Shaping a nanobody interface against a Streptomyces anti-sigma factor antagonist

The site on this Streptomyces anti-sigma factor antagonist posed a problem of mixed chemistry. Its helices presented leucines among threonines and amide side chains, with acidic residues nearby, so a binder had to cover nonpolar surface without stranding polar groups away from water.

Target sequence: MQPALGVDVTTYDHTVVVSVSGELDTDTSPLVARATGTLDLRPGGPALVLDLAGVTFIDAGALNMLLALRHNARAHGTTLRLRAVPAQAQQLLDLTGTRHLFTYCPGPAPGPGTRV

Starting nanobody: EVQLVESGGGLVQPGGSLTLSCAASGSDFSIYIYAWYRQAPGKKRELVAGITPGGITRYMDSVKGRFTISRDNAKNSVYLQMNSLRAEDTAVYYCAAFRLVEGVLLDYWGQGTLVTVSS

Structure prediction before any mutation:
């Protein structure tokens, strides 16, 4: 009944934070793509932060979704930033040579983020 | 497009060794990143080891020092030498190939070969 992946969107003046929890894989990554697809990304609009602190697993299909999201943000004149990338995901990024394609921000703020 | 066929799996006692092979065909072997993944019953498929076109290797912590990945461009083959095997290494092992093309990660997978580590 409950989804395998949790996605929370919090909107601030100049930043939208999408917080992800659970297993991020080929089957669950469309939940993130859908949540980000409704955002008004444009030049001068909010930056997009994807908070991965709650992510317990990532596979190659989910990495491909992150790459597509990065491409879309750049195409709309904004930047995707990754926050709190777990160690398992860092190994996949290093292996695939994609680590340097992403922009990173500092770890999560204290406590759980604000919900939308 | 690349097709991958794994071989070399089997039953082995703890502390033993196996060599897995992955034969690649259908495309230019030398441009791909290759990896071995494994999937134990009830678990997600996890990265075990990877090797870049330039020969740089990476390993998950639990296999570091015990497993060695290699590639042979002349034979279009990727190998995983597994030493000091443990019961927790029991899994179906998959060969994978990756190529990043203009921001899109292409991935190809073999059908898997079973490794059982048991007394």
């Amino acid at each position: 009944m409950q989804p395998a992946l949790g996605v929370d969107v919090t909107t601030y003046d100049h930043t939208v934070v999408v917080s992800v929890s659970g297993e991020l894989d080929t089957d669950t990554s469309p939940l993130v793509a859908r949540a980000t697809g409704t955002l008004d990304l444009r030049p001068g609009g909010p930056a997009l932060v994807l908070d991965l602190a709650g992510v317990t697993f990532i596979d190659a299909g989910a990495l491909n979704m992150l790459l597509a999201l990065r491409h879309n943000a750049r195409a709309h004149g904004t930047t995707l930033r990754l926050r709190a990338v777990p160690a398992q995901a860092q190994q996949l990024l290093d292996l695939t040579g994609t680590r340097h394609l992403f922009t990173y921000c500092p770890g999560p703020a204290p406590g759980p983020g604000t919900r939308v | 497009e690349v097709q991958l066929v794994e071989s070399g799996g089997g039953l082995v006692q703890p502390g033993g060794s196996l060599t897995l092979s992955c034969a690649a065909s259908g495309s230019d072997f030398s441009i791909y990143i290759y990896a071995w993944y494994r999937q134990a019953p009830g678990k997600k498929r996890e990265l075990v080891a990877g090797i870049t076109p330039g020969g740089i290797t990476r390993y998950m912590d639990s296999v570091k020092g015990r497993f060695t990945i290699s590639r042979d461009n002349a034979k279009n083959s990727v190998y995983l030498q597994m030493n000091s095997l443990r019961a927790e290494d029991t899994a179906v092992y998959y060969c994978a190939a990756f190529r990043l093309v203009e921001g899109v990660l292409l991935d190809y997978w073999g059908q898997g070969t079973l490794v059982t580590v048991s007394s």

All structures and binding outcomes here were computed, and none was measured. Numbering is sequential along each chain and follows no antibody scheme. Residues belong to the nanobody unless marked as the target's.

At the start, I33 in the first binding loop, CDR1, rested on target L95 and T96, and R58 in CDR2 on target D94 and L95. Framework residues K44 and L47 met target F57 and L95, respectively. In CDR3, F98 touched target A60 and L100 touched target T98. L105 lay against target A60, L63 and T96, with a backbone hydrogen bond to target N64.

Variant 1. Changing I to L at position 33 and L to I at position 100 weakened predicted binding. The original residues touched target L95, T96 and T98, but the variant could not be placed reliably, so its contacts offered no explanation.

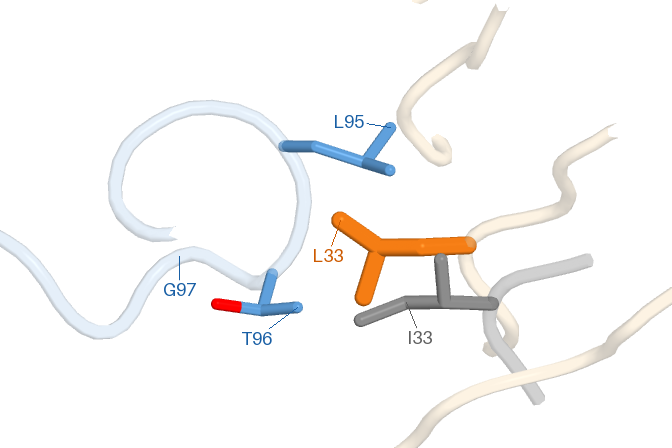
I to L at position 33, with the old side chain gray, the new one orange and target L95, T96 and G97 blue. Throughout, dashed lines are the polar contacts of just the one model drawn; a bond that most other predictions lack is treated as absent in the text.

Variant 2. In the model, G to L at position 103 with L to I at position 105 appeared to boost binding. G103 had only grazed target L67, whereas L103 reached target L101. Residue 105 exchanged target A60 for L67 and kept its other contacts, and Y59 gained a backbone hydrogen bond to target Q91. Broader nonpolar coverage probably helped, though neither change could be credited alone. Both were carried forward.

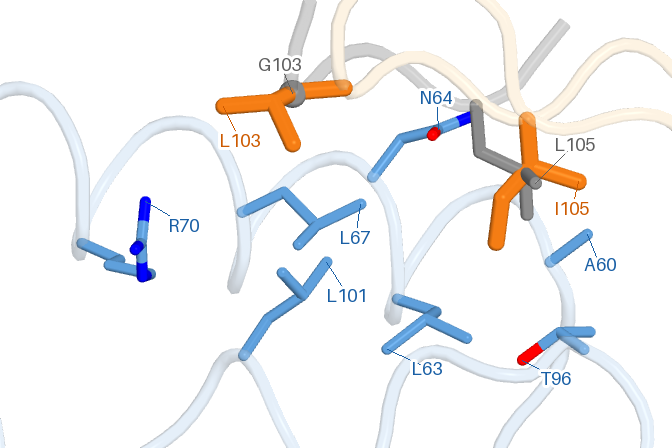
G to L at position 103 and L to I at position 105, near target L63, N64, L67, T96 and L101.

Variant 3. A to F at position 35, within CDR1, had a neutral influence on predicted binding. The ring reached target L92 and L95, where alanine had scarcely met the latter. However, L47 lost target L95 as other contacts shifted, suggesting an even trade. The change was not kept.

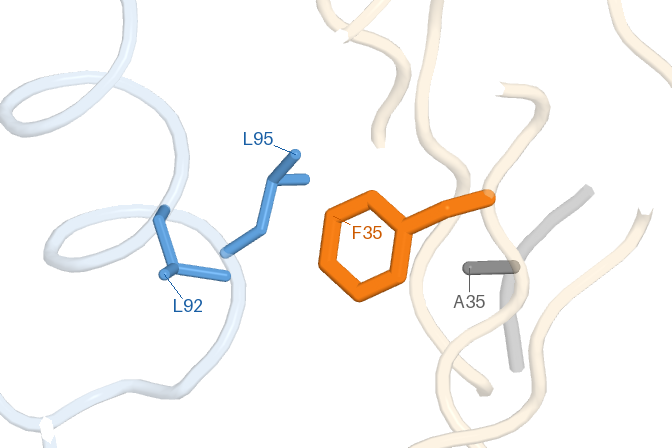
A to F at position 35, beside target L92 and L95.

Variant 4. With L to W at position 103, the modelled interaction was essentially unaffected. Tryptophan met target H71 instead of L101, perhaps offsetting the loss of the Y59 hydrogen bond and of a salt bridge between R58 and target D94. Leucine stayed.

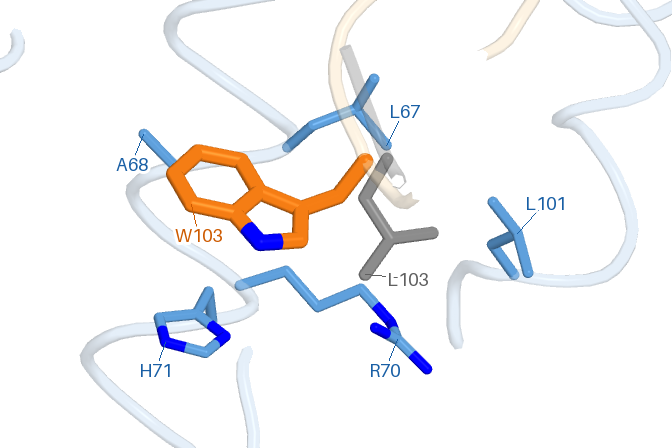
L to W at position 103, near target L67, H71 and L101.

Variant 5. Y to W at position 59 rendered the binder neither more nor less potent in the prediction. This CDR2 residue lost its backbone hydrogen bond and only brushed target Q91, which suggested that the bond was dispensable. Tyrosine stayed.

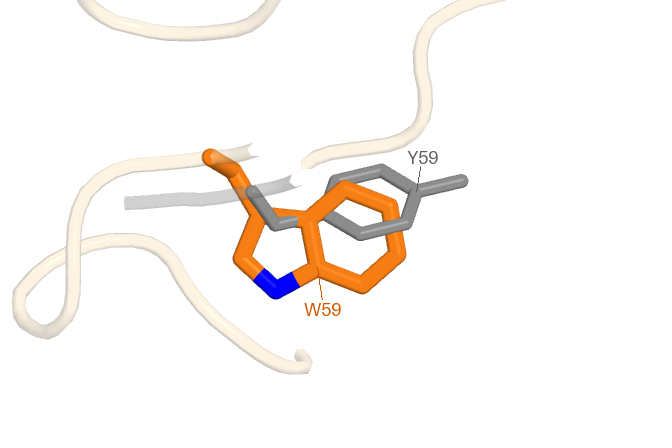
Y to W at position 59, with no target residue close enough to draw.

Variant 6. L to G at position 103 with I to V at position 105 reduced predicted engagement relative to the best design so far. Glycine gave up target L101. Valine held target L63 and the backbone bond to target N64, but lost target L67 and T96. Although D107 gained target A60, the smaller pair probably buried too little nonpolar surface.

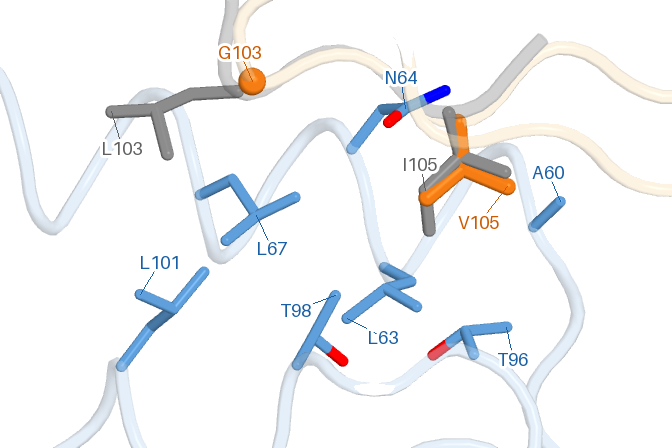
L to G at position 103 and I to V at position 105, near target L63, L67, T96 and L101.

Variant 7. I to G at position 51 had no clear effect on predicted binding and was not kept. Both residues made only marginal contact with target L95, so the deleted CDR2 side chain probably contributed little directly. Nearby, T52 and R58 settled against that leucine.

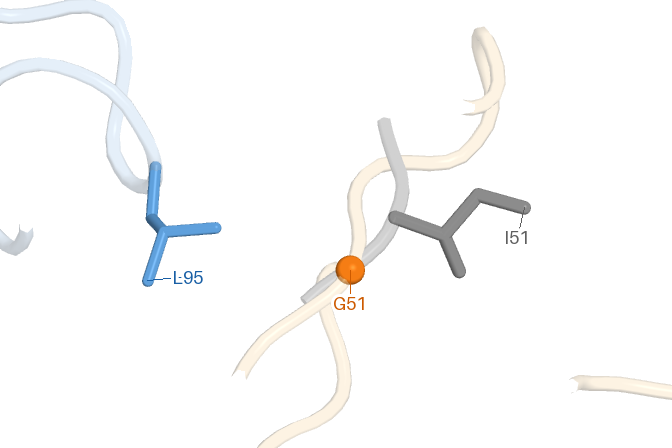
I to G at position 51, beside target L95.

Variant 8. Y to N at position 59 with I to Q at position 105 appeared to compromise modelled binding severely. N59 kept the backbone bond to target Q91. Q105 touched target A60, L63 and T96 but lost target L67 and the bond to target N64. Salt bridges from K44 to target D25 and from R58 to target D94 also disappeared. A polar amide in a largely nonpolar patch was the likelier cause, although it was not tested alone.

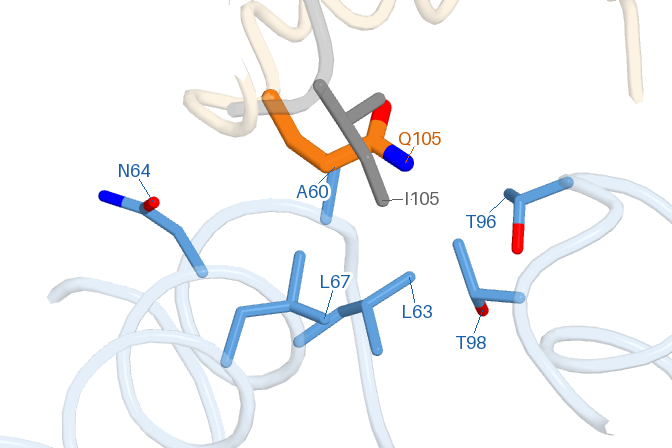
I to Q at position 105, among target A60, L63, N64, L67 and T96.

Variant 9. R to Y at position 58, within CDR2, had a neutral influence on predicted binding. Tyrosine gave up the salt bridge to target D94 but lay against both that residue and target L95, so the positive charge seemed unnecessary. Arginine stayed.

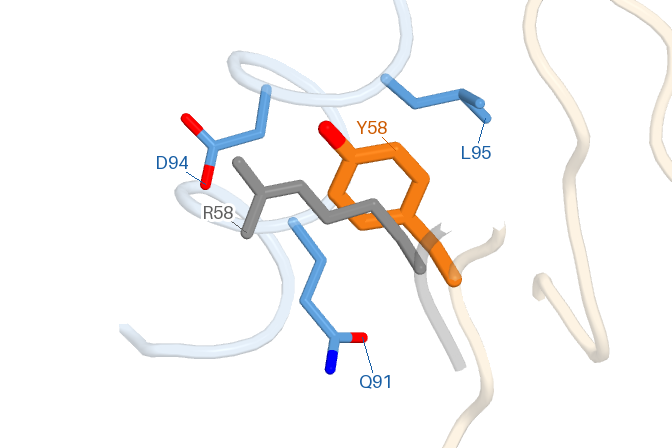
R to Y at position 58, near target Q91, D94 and L95.

Variant 10. With R to E at position 58, the computed interaction was about the same, and the change was not kept. Glutamate put a like charge near target D94 in place of the salt bridge. Tolerance of this reversal suggested that the pairing mattered little, perhaps because water screened the charges.

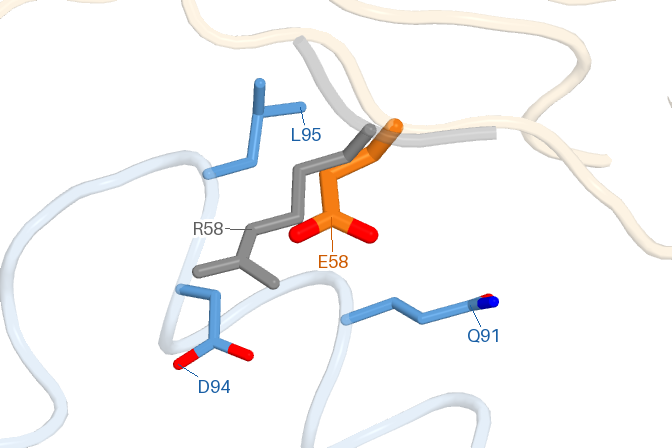
R to E at position 58, near target Q91, D94 and L95.

Variant 11. G to L at position 50 rendered the binder less potent in the prediction. Leucine pressed against target L95, which glycine had hardly reached. Some contacts formed elsewhere, but I33 lost target T96, L47 lost target L95 and R58 no longer rested on target D94. Added bulk in CDR2 probably disturbed the seating of its neighbours.

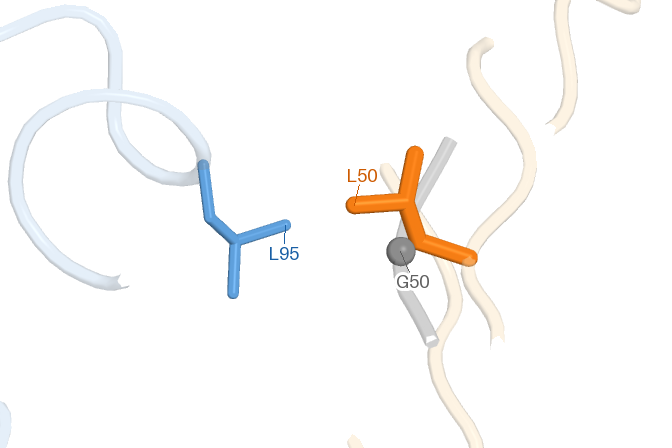
G to L at position 50, beside target L95.

Variant 12. V to D at position 104 reduced predicted engagement relative to the best design so far. Both residues merely skimmed target N64, so direct contacts did not explain the result. Among other shifts, adjacent L103 lost target L101, suggesting that aspartate altered how CDR3 lay.

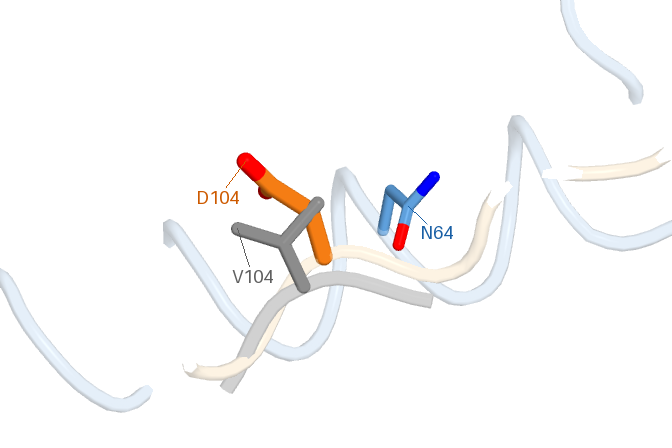
V to D at position 104, beside target N64.

Variant 13. G to I at position 50 greatly weakened predicted binding, and no reliable bound arrangement emerged. Together with the leucine result, this suggested that the space beside target L95 could not take a bulky residue, especially one branched close to the backbone.

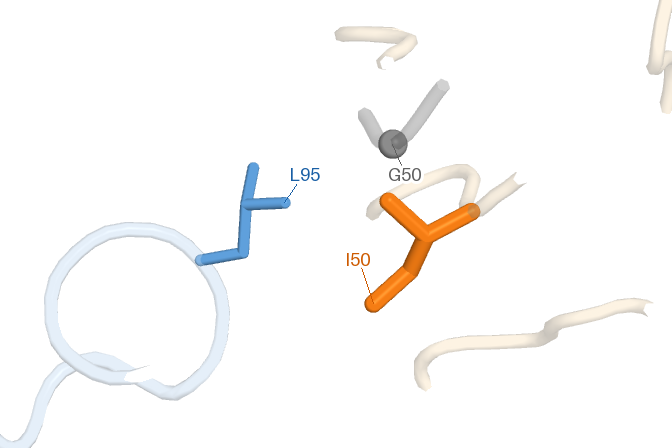
G to I at position 50, beside target L95.

Variant 14. In the model, Y to Q at position 59 appeared to be neutral, and it was not kept. The hydrogen bond to target Q91 survived, consistent with a backbone interaction that did not need an aromatic side chain.

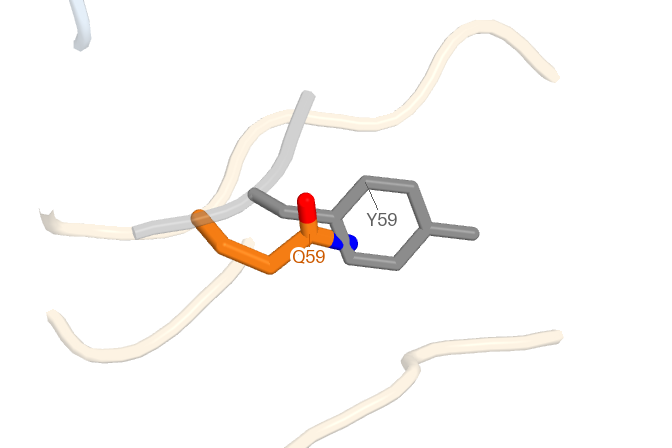
Y to Q at position 59, with no target residue close enough to draw.

Variant 15. F to T at position 98, within CDR3, disfavored predicted binding. Phenylalanine had only grazed target A60, and threonine only grazed target T96. Yet surrounding contacts shifted, including the loss of target T96 by I105, so the ring may have supported the loop's shape.

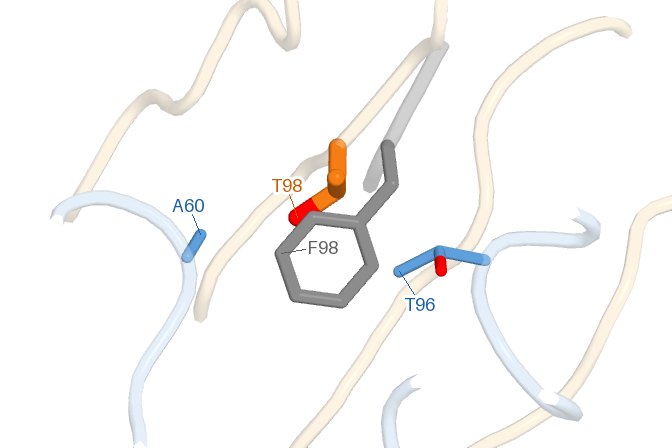
F to T at position 98, near target A60 and T96.

Variant 16. With D to F at position 107, the predicted interaction benefited. Aspartate had hardly reached target A60, whereas the new CDR3 ring covered target A60 and G61, and F98 also closed on target A60. Such small residues leave an open helix surface, which probably suited a flat ring better than a charged group. The change was carried forward.

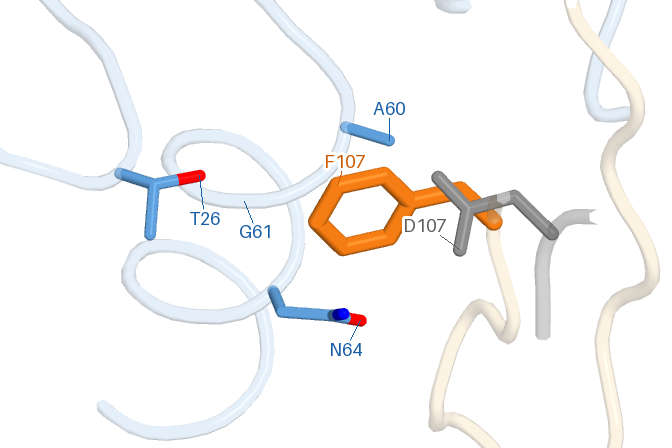
D to F at position 107, near target T26, A60, G61 and N64.

Variant 17. I to T at position 33 rendered the binder more potent in the prediction. Threonine gave up target T96 but stayed against target L95 and formed a hydrogen bond to its backbone. T52, F98 and I105 gained target L95, T96 and T98, respectively. The smaller, hydroxyl-bearing residue probably allowed closer seating while satisfying a backbone polar group. It was carried forward.

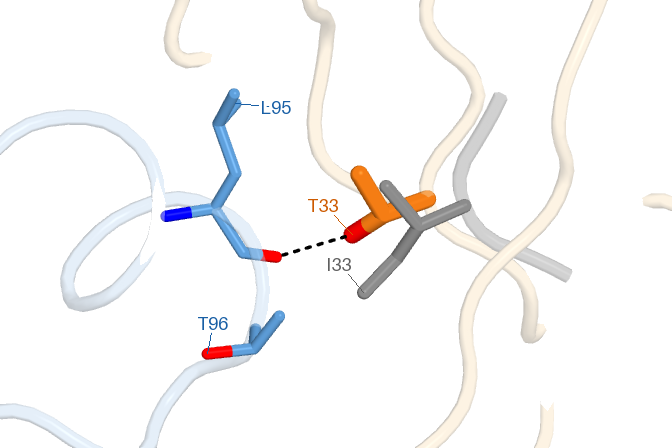
I to T at position 33, beside target L95 and T96.

Variant 18. L to Y at position 100 reduced predicted engagement relative to the best design so far. Tyrosine kept target T98 and added target L67 and L101, but L103 lost target L101 and I105 no longer leaned on target N64. The ring apparently competed for surface that its neighbours already covered.

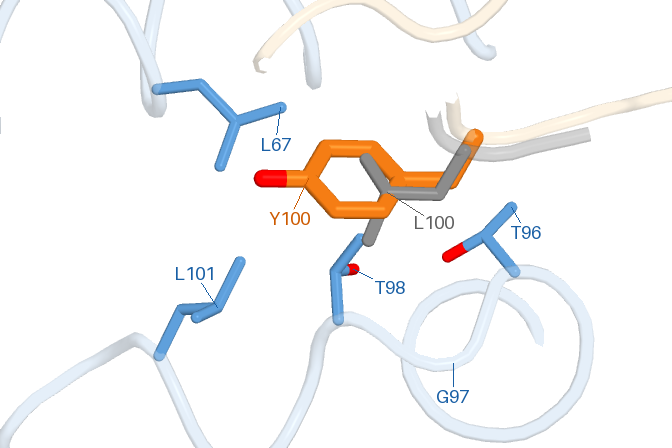
L to Y at position 100, near target L67, T98 and L101.

The best design overall was variant 17, which differed from the start by T33, L103, I105 and F107. It was predicted to bind far better than the starting nanobody, and its interface was modelled with confidence.

Final sequence: EVQLVESGGGLVQPGGSLTLSCAASGSDFSIYTYAWYRQAPGKKRELVAGITPGGITRYMDSVKGRFTISRDNAKNSVYLQMNSLRAEDTAVYYCAAFRLVELVILFYWGQGTLVTVSS

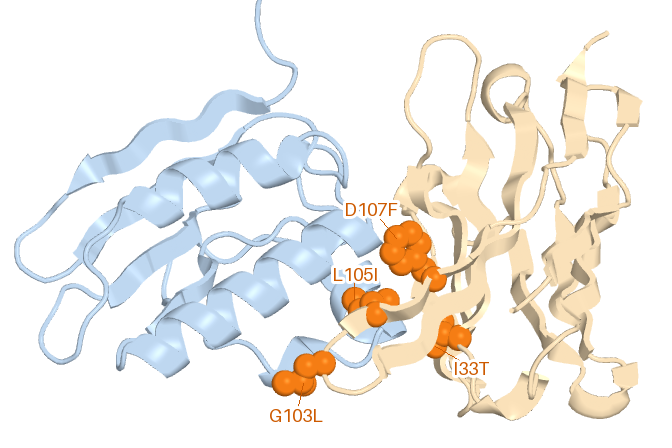
The whole final complex, with the target pale blue, the binder pale orange and side chains that differ from the start as orange spheres.

For this target, the predictions favored a nonpolar CDR3 face. I105 lay across target L63, L67 and T96 with a backbone bond to target N64, L100 and L103 met target T98 and L101, and aromatic F98 and F107 covered target T96, A60 and G61. Around target L95, which L47 and T52 also touched, they favored a small hydrogen-bonding residue at position 33 and glycine at position 50. K44 paired with target E23 and D25 but was never varied, while positions 58 and 59 tolerated quite different side chains. The predictions argued against bulk at position 50, threonine at 98, tyrosine at 100 and aspartate at 104, and, on the evidence of paired changes only, against a smaller or polar residue at 105.